# Mutating a minibinder against a DUF952 protein

The starting design is a 71-residue minibinder that rests two helices and their connecting loop on a DUF952 domain-containing protein from Acetobacteraceae.

Target sequence: MKKQIVYKILTASEYAALVHDGTFPGSLLDISDGFIHMSTADQVTATVDLYFKGQSGLMLAAIDQEVLGPSLRWEVSRAGQIFPHFYGPLTLAAIIRLSPVTRNREGQVEIISH

Starting design: SEEERKRLTRALLEKAEQSFELLKSGIFTKEEREALRSALISFIKKRIKELEKDDPESAEEFRKLLKEVKN

Co-folded model of the target and the binder:
């Protein structure tokens, strides 16, 4: 059975606040939209390219979607794709793996095993 | 349950250790490192206080990490 992992991209300041508070209410965009924007493994590179262009210090948080429960909804959004939207605060405990955003030689954000 | 609580505790220790490795990695500015170090110290101290009575072995692991983070 395929692992059910979703990803959140965090800035360094967002990660520090998450560690300090134990929870993260979302980026400014997430708060404005009313849910935390997340990505599948296949969506991460495009998300970084489109919304985090030129930024350093980015973190990739891997999250087991079962831990998020029914507040994780799969909704049609940009370009007709289905994206994971999480209607609640992200907790530090929900993250199963955290790593810096790095890219392989092809420019794809590296996804370490699920 | 007790098993779920211990699994959560182990996961939190791993997150703290990973955060410390990230502090050392050089990907952050000085200001970001100082903020994360302060946040990590606060996080670890909370875990020690919560664990020292009921899970002293885990509390000691957090204490060892705290000493390293403060250095």
């Amino acid at each position: 059975m395929k692992k059910q992992i979703v990803y959140k991209i965090l800035t360094a300041s967002e990660y520090a606040a998450l560690v300090h508070d134990g929870t993260f209410p979302g980026s400014l965009l997430d708060i404005s939209d009313g849910f935390i924007h997340m990505s599948t493994a296949d969506q991460v590179t495009a998300t970084v390219d489109l919304y985090f262009k030129g930024q350093s210090g980015l973190m990739l948080a891997a999250i087991d979607q079962e831990v998020l429960g029914p507040s994780l909804r799969w909704e049609v959004s940009r370009a007709g794709q289905i994206f994971p939207h999480f209607y609640g605060p992200l907790t530090l405990a929900a993250i199963i793996r955290l790593s810096p955003v790095t890219r392989n030689r092809e420019g794809q954000v590296e996804i370490i095993s699920h | 349950s007790e098993e779920e609580r211990k699994r959560l505790t182990r996961a939190l220790l791993e997150k703290a250790e990973q955060s410390f490795e990230l502090l050392k990695s050089g990907i952050f500015t000085k200001e970001e490192r100082e903020a994360l170090r302060s946040a990590l110290i606060s996080f670890i101290k909370k875990r020690i206080k919560e664990l020292e009575k009921d899970d002293p072995e885990s509390a000691e692991e957090f204490r060892k990490l705290l000493k390293e983070v403060k250095n």

All structures and binding outcomes here are computational estimates, and none has been measured.

On the binder's first helix, Lys15 and Gln18 hydrogen-bond to the backbone of target Ile95 and Leu98, and Ser19 to target Tyr15. Binder Leu22, with Ile27 and Phe28 in the loop, covers a patch around target Met59 and Pro100. The second helix lies along a target helix, from Ala12 to His20.

Each trial makes one mutation in the working design, the best so far, and is compared with it.

## Trial 1: alanine in place of Ser19

What happens when this first-helix residue loses its hydroxyl?

Result: The mutant scores above the starting design and becomes the working design. The hydrogen bond to target Tyr15 gives way to faint contact with Tyr15 and Val19. Binder Ile27 gains target Met59, while binder Leu12 loses target Ala93. A small, nonpolar, helix-favoring residue may suit this greasy spot.

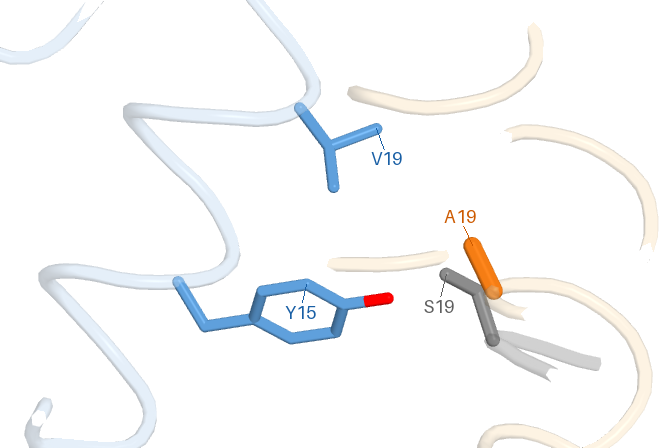
Alanine in place of Ser19 near target Tyr15 and Val19, with the old side chain gray, the new one orange and target residues blue. Each close-up shows one of several predicted models, with close polar atoms joined by dashes; the text goes by what most predictions agree on, which may be fewer bonds.

## Trial 2: glutamine in place of Ala35

How does a longer, polar side chain fare on the second helix?

Result: It scores above the working design and is carried forward. Alanine only grazes target Ala16, whereas glutamine packs against it and hydrogen-bonds to target Ser13. The extra reach probably accounts for the gain.

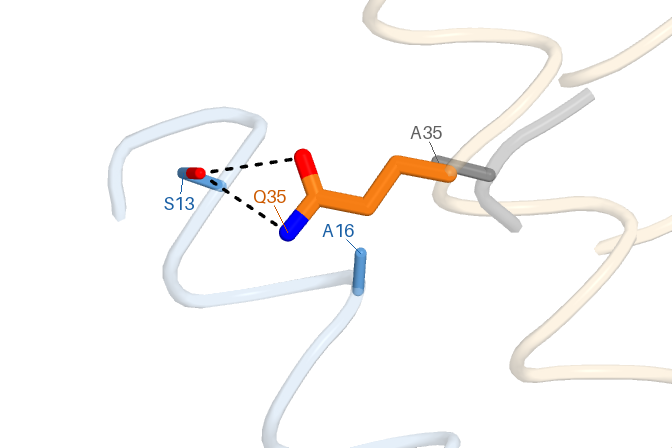
Glutamine in place of Ala35, with target Ser13 and Ala16.

## Trial 3: alanine in place of Gln18

What follows from shortening this first-helix side chain?

Result: The mutant scores below the working design, so Gln18 stays. Glutamine lies against target Leu98 and hydrogen-bonds to its backbone, while alanine makes no lasting contact. Glutamine's amide seems well placed for the polar edge of this strand.

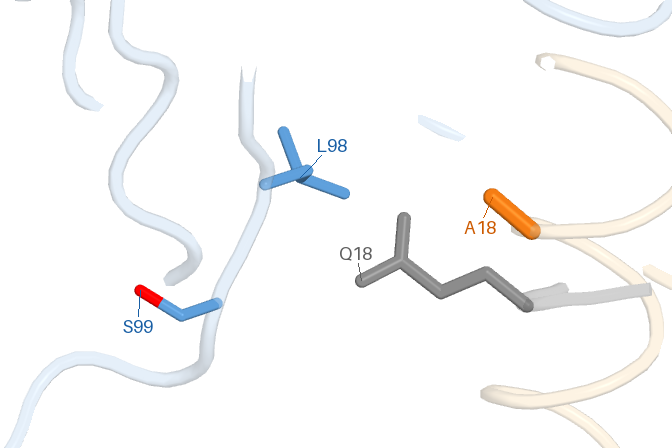
Alanine in place of Gln18, with target Leu98 and Ser99.

## Trial 4: tyrosine in place of Leu8

Does an aromatic ring early in the first helix make a difference?

Result: The two designs score about level, and Leu8 remains. Tyrosine rests against target Ala93, which leucine only brushes, but this added contact at the rim brings no predicted benefit.

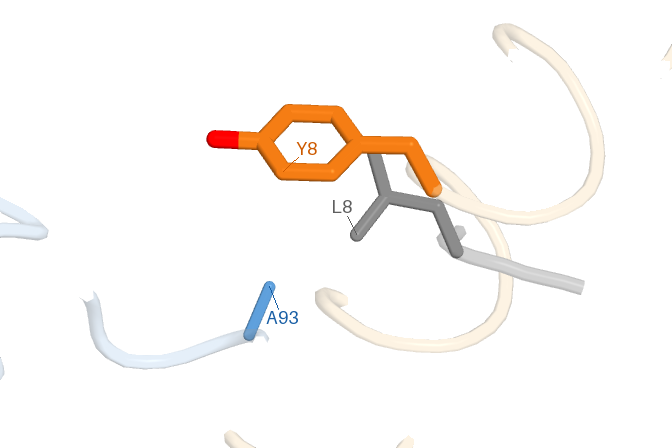
Tyrosine in place of Leu8, with target Ala93.

## Trial 5: phenylalanine in place of Glu32

How does the second helix respond to trading a charge for a ring?

Result: This version scores far below the working design and is dropped. Glutamate packs against target Ala12, but the mutant has no reliable predicted placement, leaving no contacts to compare. A rigid ring may not fit where a flexible chain does.

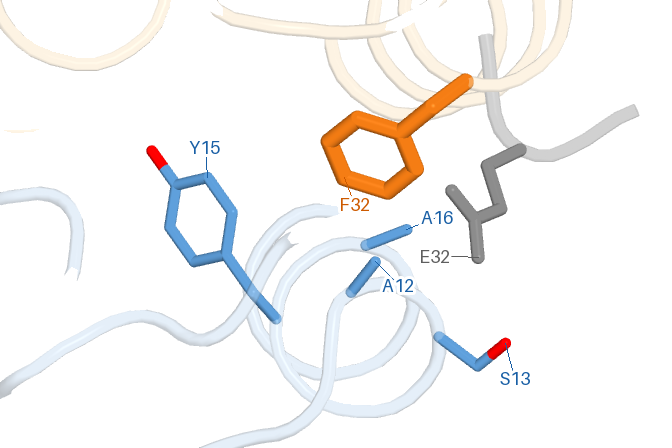
Phenylalanine in place of Glu32, with target Ala12, Ser13, Tyr15 and Ala16.

## Trial 6: glutamate in place of Gln35

What does a negative charge do at this second-helix position?

Result: The score is about unchanged, and Gln35 is kept. Glutamate also hydrogen-bonds to target Ser13 and packs against Ala16, adding some packing on Ser13. Length and a polar tip appear to matter more than charge.

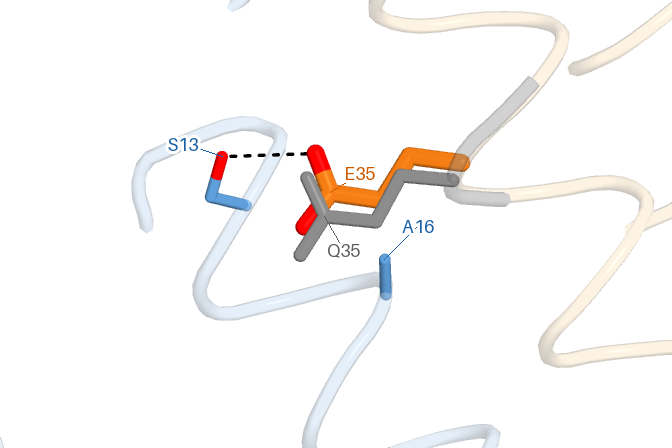
Glutamate in place of Gln35, with target Ser13 and Ala16.

## Trial 7: lysine in place of Ser42

How does a long, positive side chain fare farther along the second helix?

Result: Lysine scores below serine and is discarded. It packs against target His20, which serine hardly reaches. Positive charge may be unwelcome beside histidine, though the contacts alone do not explain the drop.

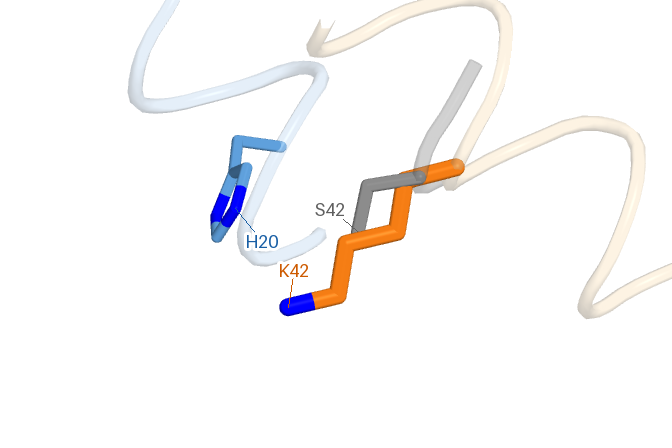
Lysine in place of Ser42, with target His20.

## Trial 8: histidine in place of Gln18

What happens with a polar ring beside the target strand?

Result: The mutant falls below the working design, and Gln18 stays. Histidine keeps both the packing and the backbone hydrogen bond with target Leu98, and binder Ser42 gains a hydrogen bond to target His20. The contacts leave this loss unexplained, but the stiffer ring may fit less comfortably.

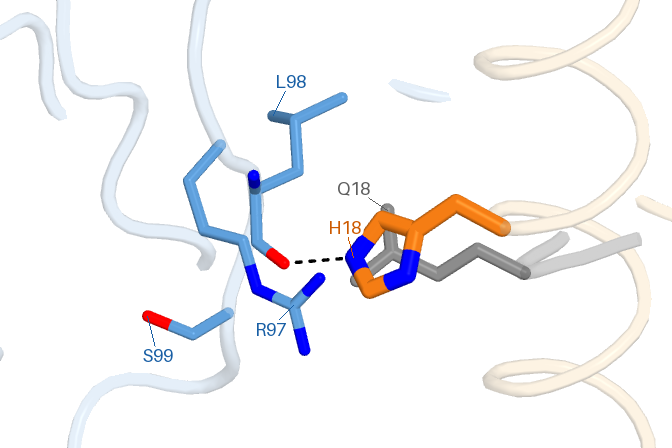
Histidine in place of Gln18, with target Arg97, Leu98 and Ser99.

## Trial 9: leucine in place of Ser42

What is the effect of a hydrophobic side chain here?

Result: Leucine scores below the working design and is set aside. Like serine, it only skims target His20, and binder Ala39 loses its packing against target Ala16. Leucine may add greasy bulk with little to bury it against.

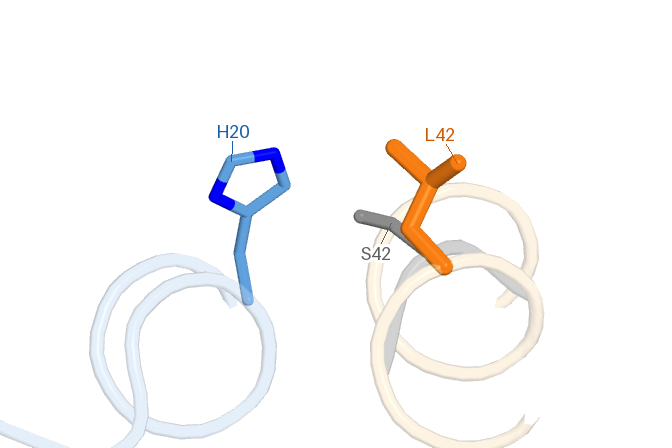
Leucine in place of Ser42, with target His20.

## Trial 10: glutamate in place of Ser42

How does an acidic residue compare at the same position?

Result: It scores roughly even with serine, which remains. Glutamate packs against target His20, as lysine does, but without the penalty. The site seems to prefer small polar or acidic residues, and reaching His20 earns nothing by itself.

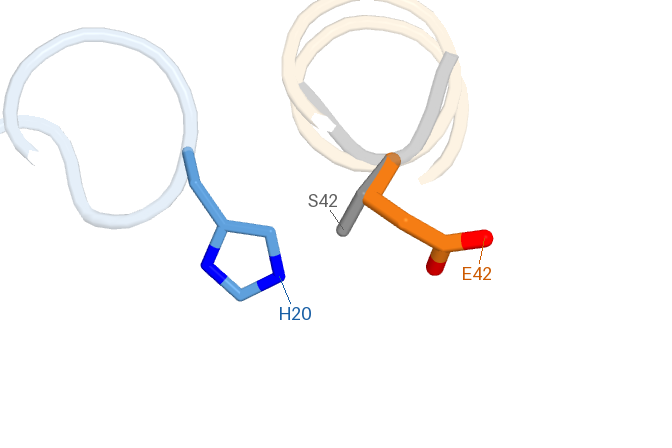
Glutamate in place of Ser42, with target His20.

## Trial 11: glutamate in place of Ala19

What happens when this first-helix position grows and takes a charge?

Result: The score lands far below the working design's, so Ala19 is retained. Alanine lightly touches target Tyr15, whereas the glutamate mutant cannot be placed with confidence. The site probably has neither room nor a partner for a buried carboxylate.

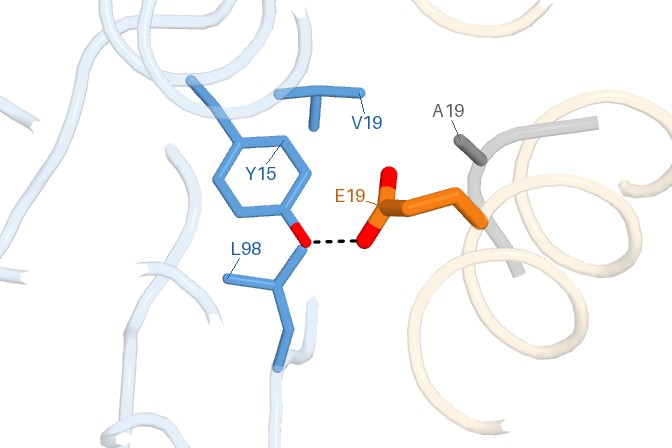
Glutamate in place of Ala19, with target Tyr15, Val19 and Leu98.

## Trial 12: phenylalanine in place of Leu36

How does a larger hydrophobic residue fare midway along the second helix?

Result: Phenylalanine scores far below leucine and is rejected. Leucine nestles against target Tyr15, Ala16 and Val19, while the mutant yields no dependable binding arrangement. The ring likely crowds an already snug site.

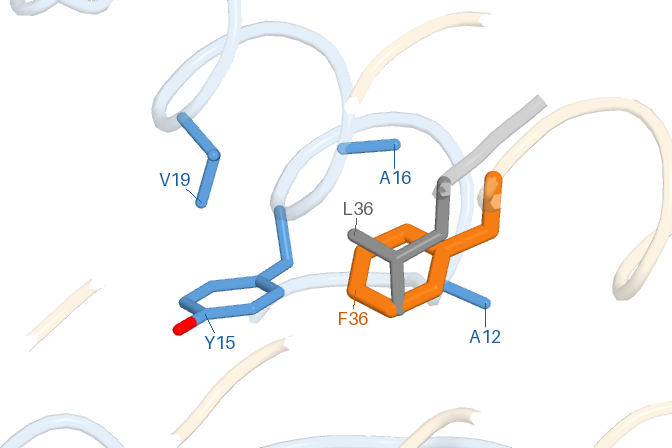
Phenylalanine in place of Leu36, with target Ala12, Tyr15, Ala16 and Val19.

## Trial 13: asparagine in place of Leu22

What comes of putting an amide at this hydrophobic first-helix contact?

Result: The mutant scores far above the working design and replaces it. Leucine packs against target Tyr15, Met59 and Pro100. Asparagine gives up Pro100, keeps the other two, and hydrogen-bonds to Tyr15 and the Leu98 backbone. It plausibly satisfies polar groups that leucine can only cover.

Elsewhere, binder Lys15 gains packing against target Ile96, binder Ile27 against Gly57, and binder Phe28 against Tyr15. Binder Gln18 loses its packing on target Leu98, and binder Gln35 its hydrogen bond to Ser13.

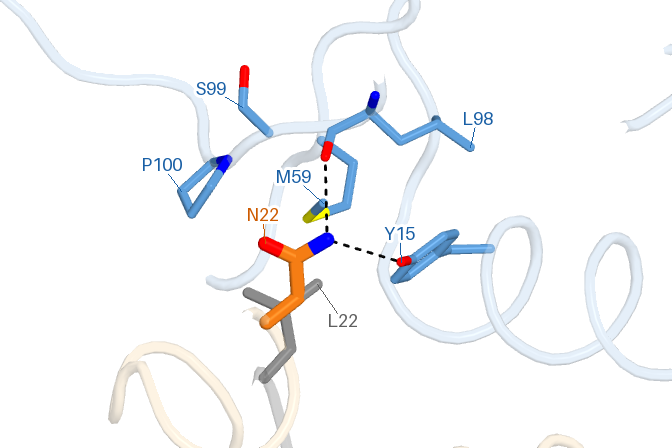
Asparagine in place of Leu22, with target Tyr15, Met59, Leu98, Ser99 and Pro100.

## Trial 14: tyrosine in place of Leu12

Does a bulkier side chain at this first-helix position change anything?

Result: It scores about the same as the new working design, and Leu12 stays. Leucine, by now back against target Ala93, touches it more fully than tyrosine does, and binder Lys15 loses target Ile96 in the mutant. Neither change has much predicted cost.

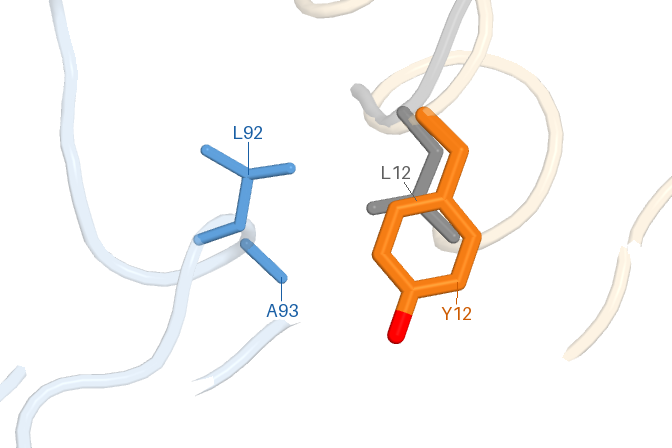
Tyrosine in place of Leu12, with target Leu92 and Ala93.

## Trial 15: phenylalanine in place of Leu40

What does an aromatic ring do at this second-helix position?

Result: The design scores far below the working one and is dropped. Leucine packs against target Val19, but phenylalanine scarcely meets it, and binder Leu36 loses Val19 too. The ring may disturb how the helix seats on the target.

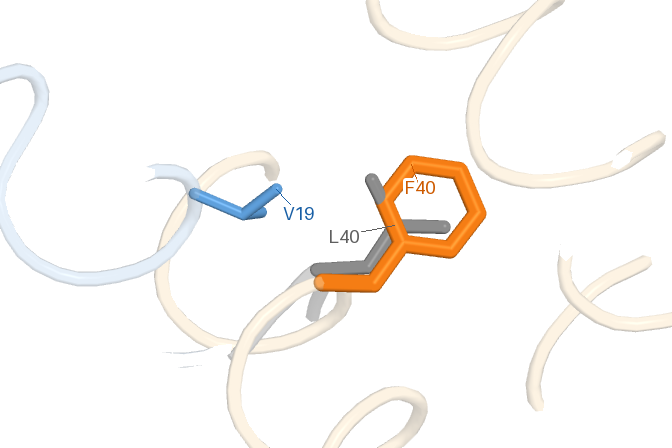
Phenylalanine in place of Leu40, with target Val19.

## Trial 16: valine in place of Phe28

How does the loop respond to a smaller hydrophobic residue?

Result: Valine scores far below phenylalanine, which stays. The ring spans target Ala12, Tyr15, Gly57 and Met59. Valine manages only a slight touch on Gly57, and binder Ile27 loses that residue. Valine is presumably too short to fill this hollow.

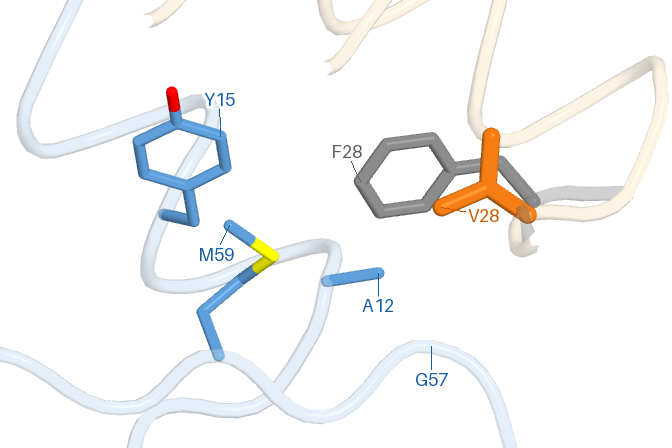
Valine in place of Phe28, with target Ala12, Tyr15, Gly57 and Met59.

## Trial 17: isoleucine in place of Leu12

What happens when the size stays the same but the branch moves?

Result: The mutant scores below the working design and is not kept. Leucine's packing against target Ala93 disappears, with no stable contact replacing it. Since tyrosine is tolerated, branching next to the backbone, which helices disfavor, may be the difficulty.

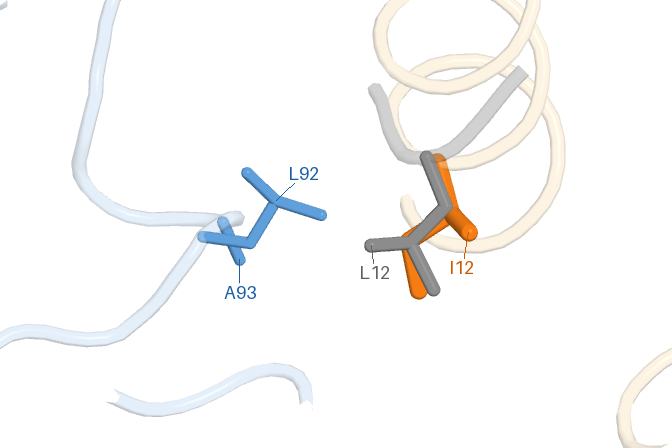
Isoleucine in place of Leu12, with target Leu92 and Ala93.

## Trial 18: leucine in place of Phe43

How does an aliphatic side chain compare with this second-helix ring?

Result: The scores are about equal, so Phe43 remains. Leucine keeps target Val19 but loses Leu92. Binder Leu12 picks up Leu92 and binder Ala11 meets target Ala93, which may compensate.

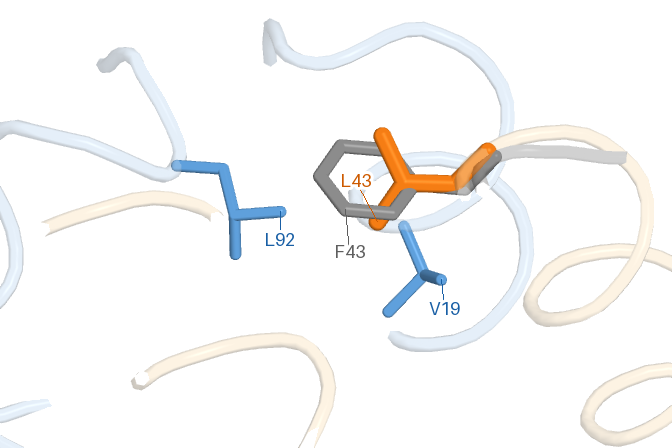
Leucine in place of Phe43, with target Val19 and Leu92.

## Trial 19: valine in place of Leu40

What follows from shrinking this second-helix residue?

Result: Valine scores about level with leucine, and the working design is unchanged. Contact with target Val19 becomes slight, and binder Lys15 loses target Ile96. Phenylalanine also loosens the Val19 contact, so its penalty more likely comes from bulk.

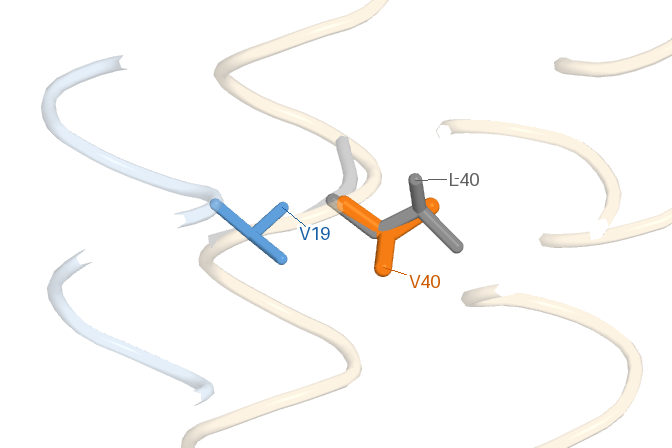
Valine in place of Leu40, with target Val19.

## The final design

The best design comes from trial 13 and carries alanine in place of Ser19, asparagine in place of Leu22 and glutamine in place of Ala35. It scores far above the starting design, and its interface is predicted with confidence.

Final design: SEEERKRLTRALLEKAEQAFENLKSGIFTKEEREQLRSALISFIKKRIKELEKDDPESAEEFRKLLKEVKN

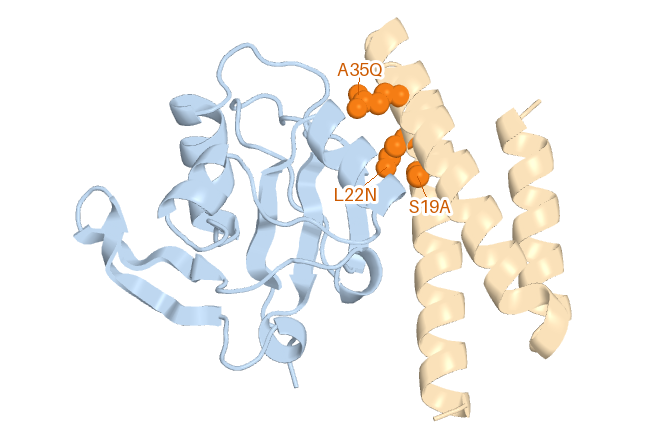
The whole final complex, with the target pale blue, the binder pale orange and side chains that differ from the start as orange spheres.

## What this target wants from a binder

The predictions favor a close-fitting hydrophobic core with well-placed hydrogen bonds. Binder position 28 wants a broad ring against target Ala12, Tyr15, Gly57 and Met59. Position 36 suits leucine against target Tyr15, Ala16 and Val19, and position 19 does best with alanine. Binder positions 40 and 43 cover target Val19 and tolerate somewhat smaller hydrophobic residues.

Among polar contacts, asparagine at binder position 22 brings the largest predicted gain, bridging target Tyr15 and the Leu98 backbone. Glutamine is favored at position 18, also bonding to that backbone, and position 35 accepts glutamine or glutamate over target Ala16. Binder Lys15 bonds to the backbone of target Ile95 and Ile96, though no trial tests it.

The predictions argue most strongly against phenylalanine at binder positions 32, 36 and 40, glutamate at 19 and valine at 28. They also disfavor isoleucine at 12, alanine or histidine at 18, and lysine or leucine at 42. Extra contact at the rim, with target Ala93 or His20, brings no predicted gain in these trials.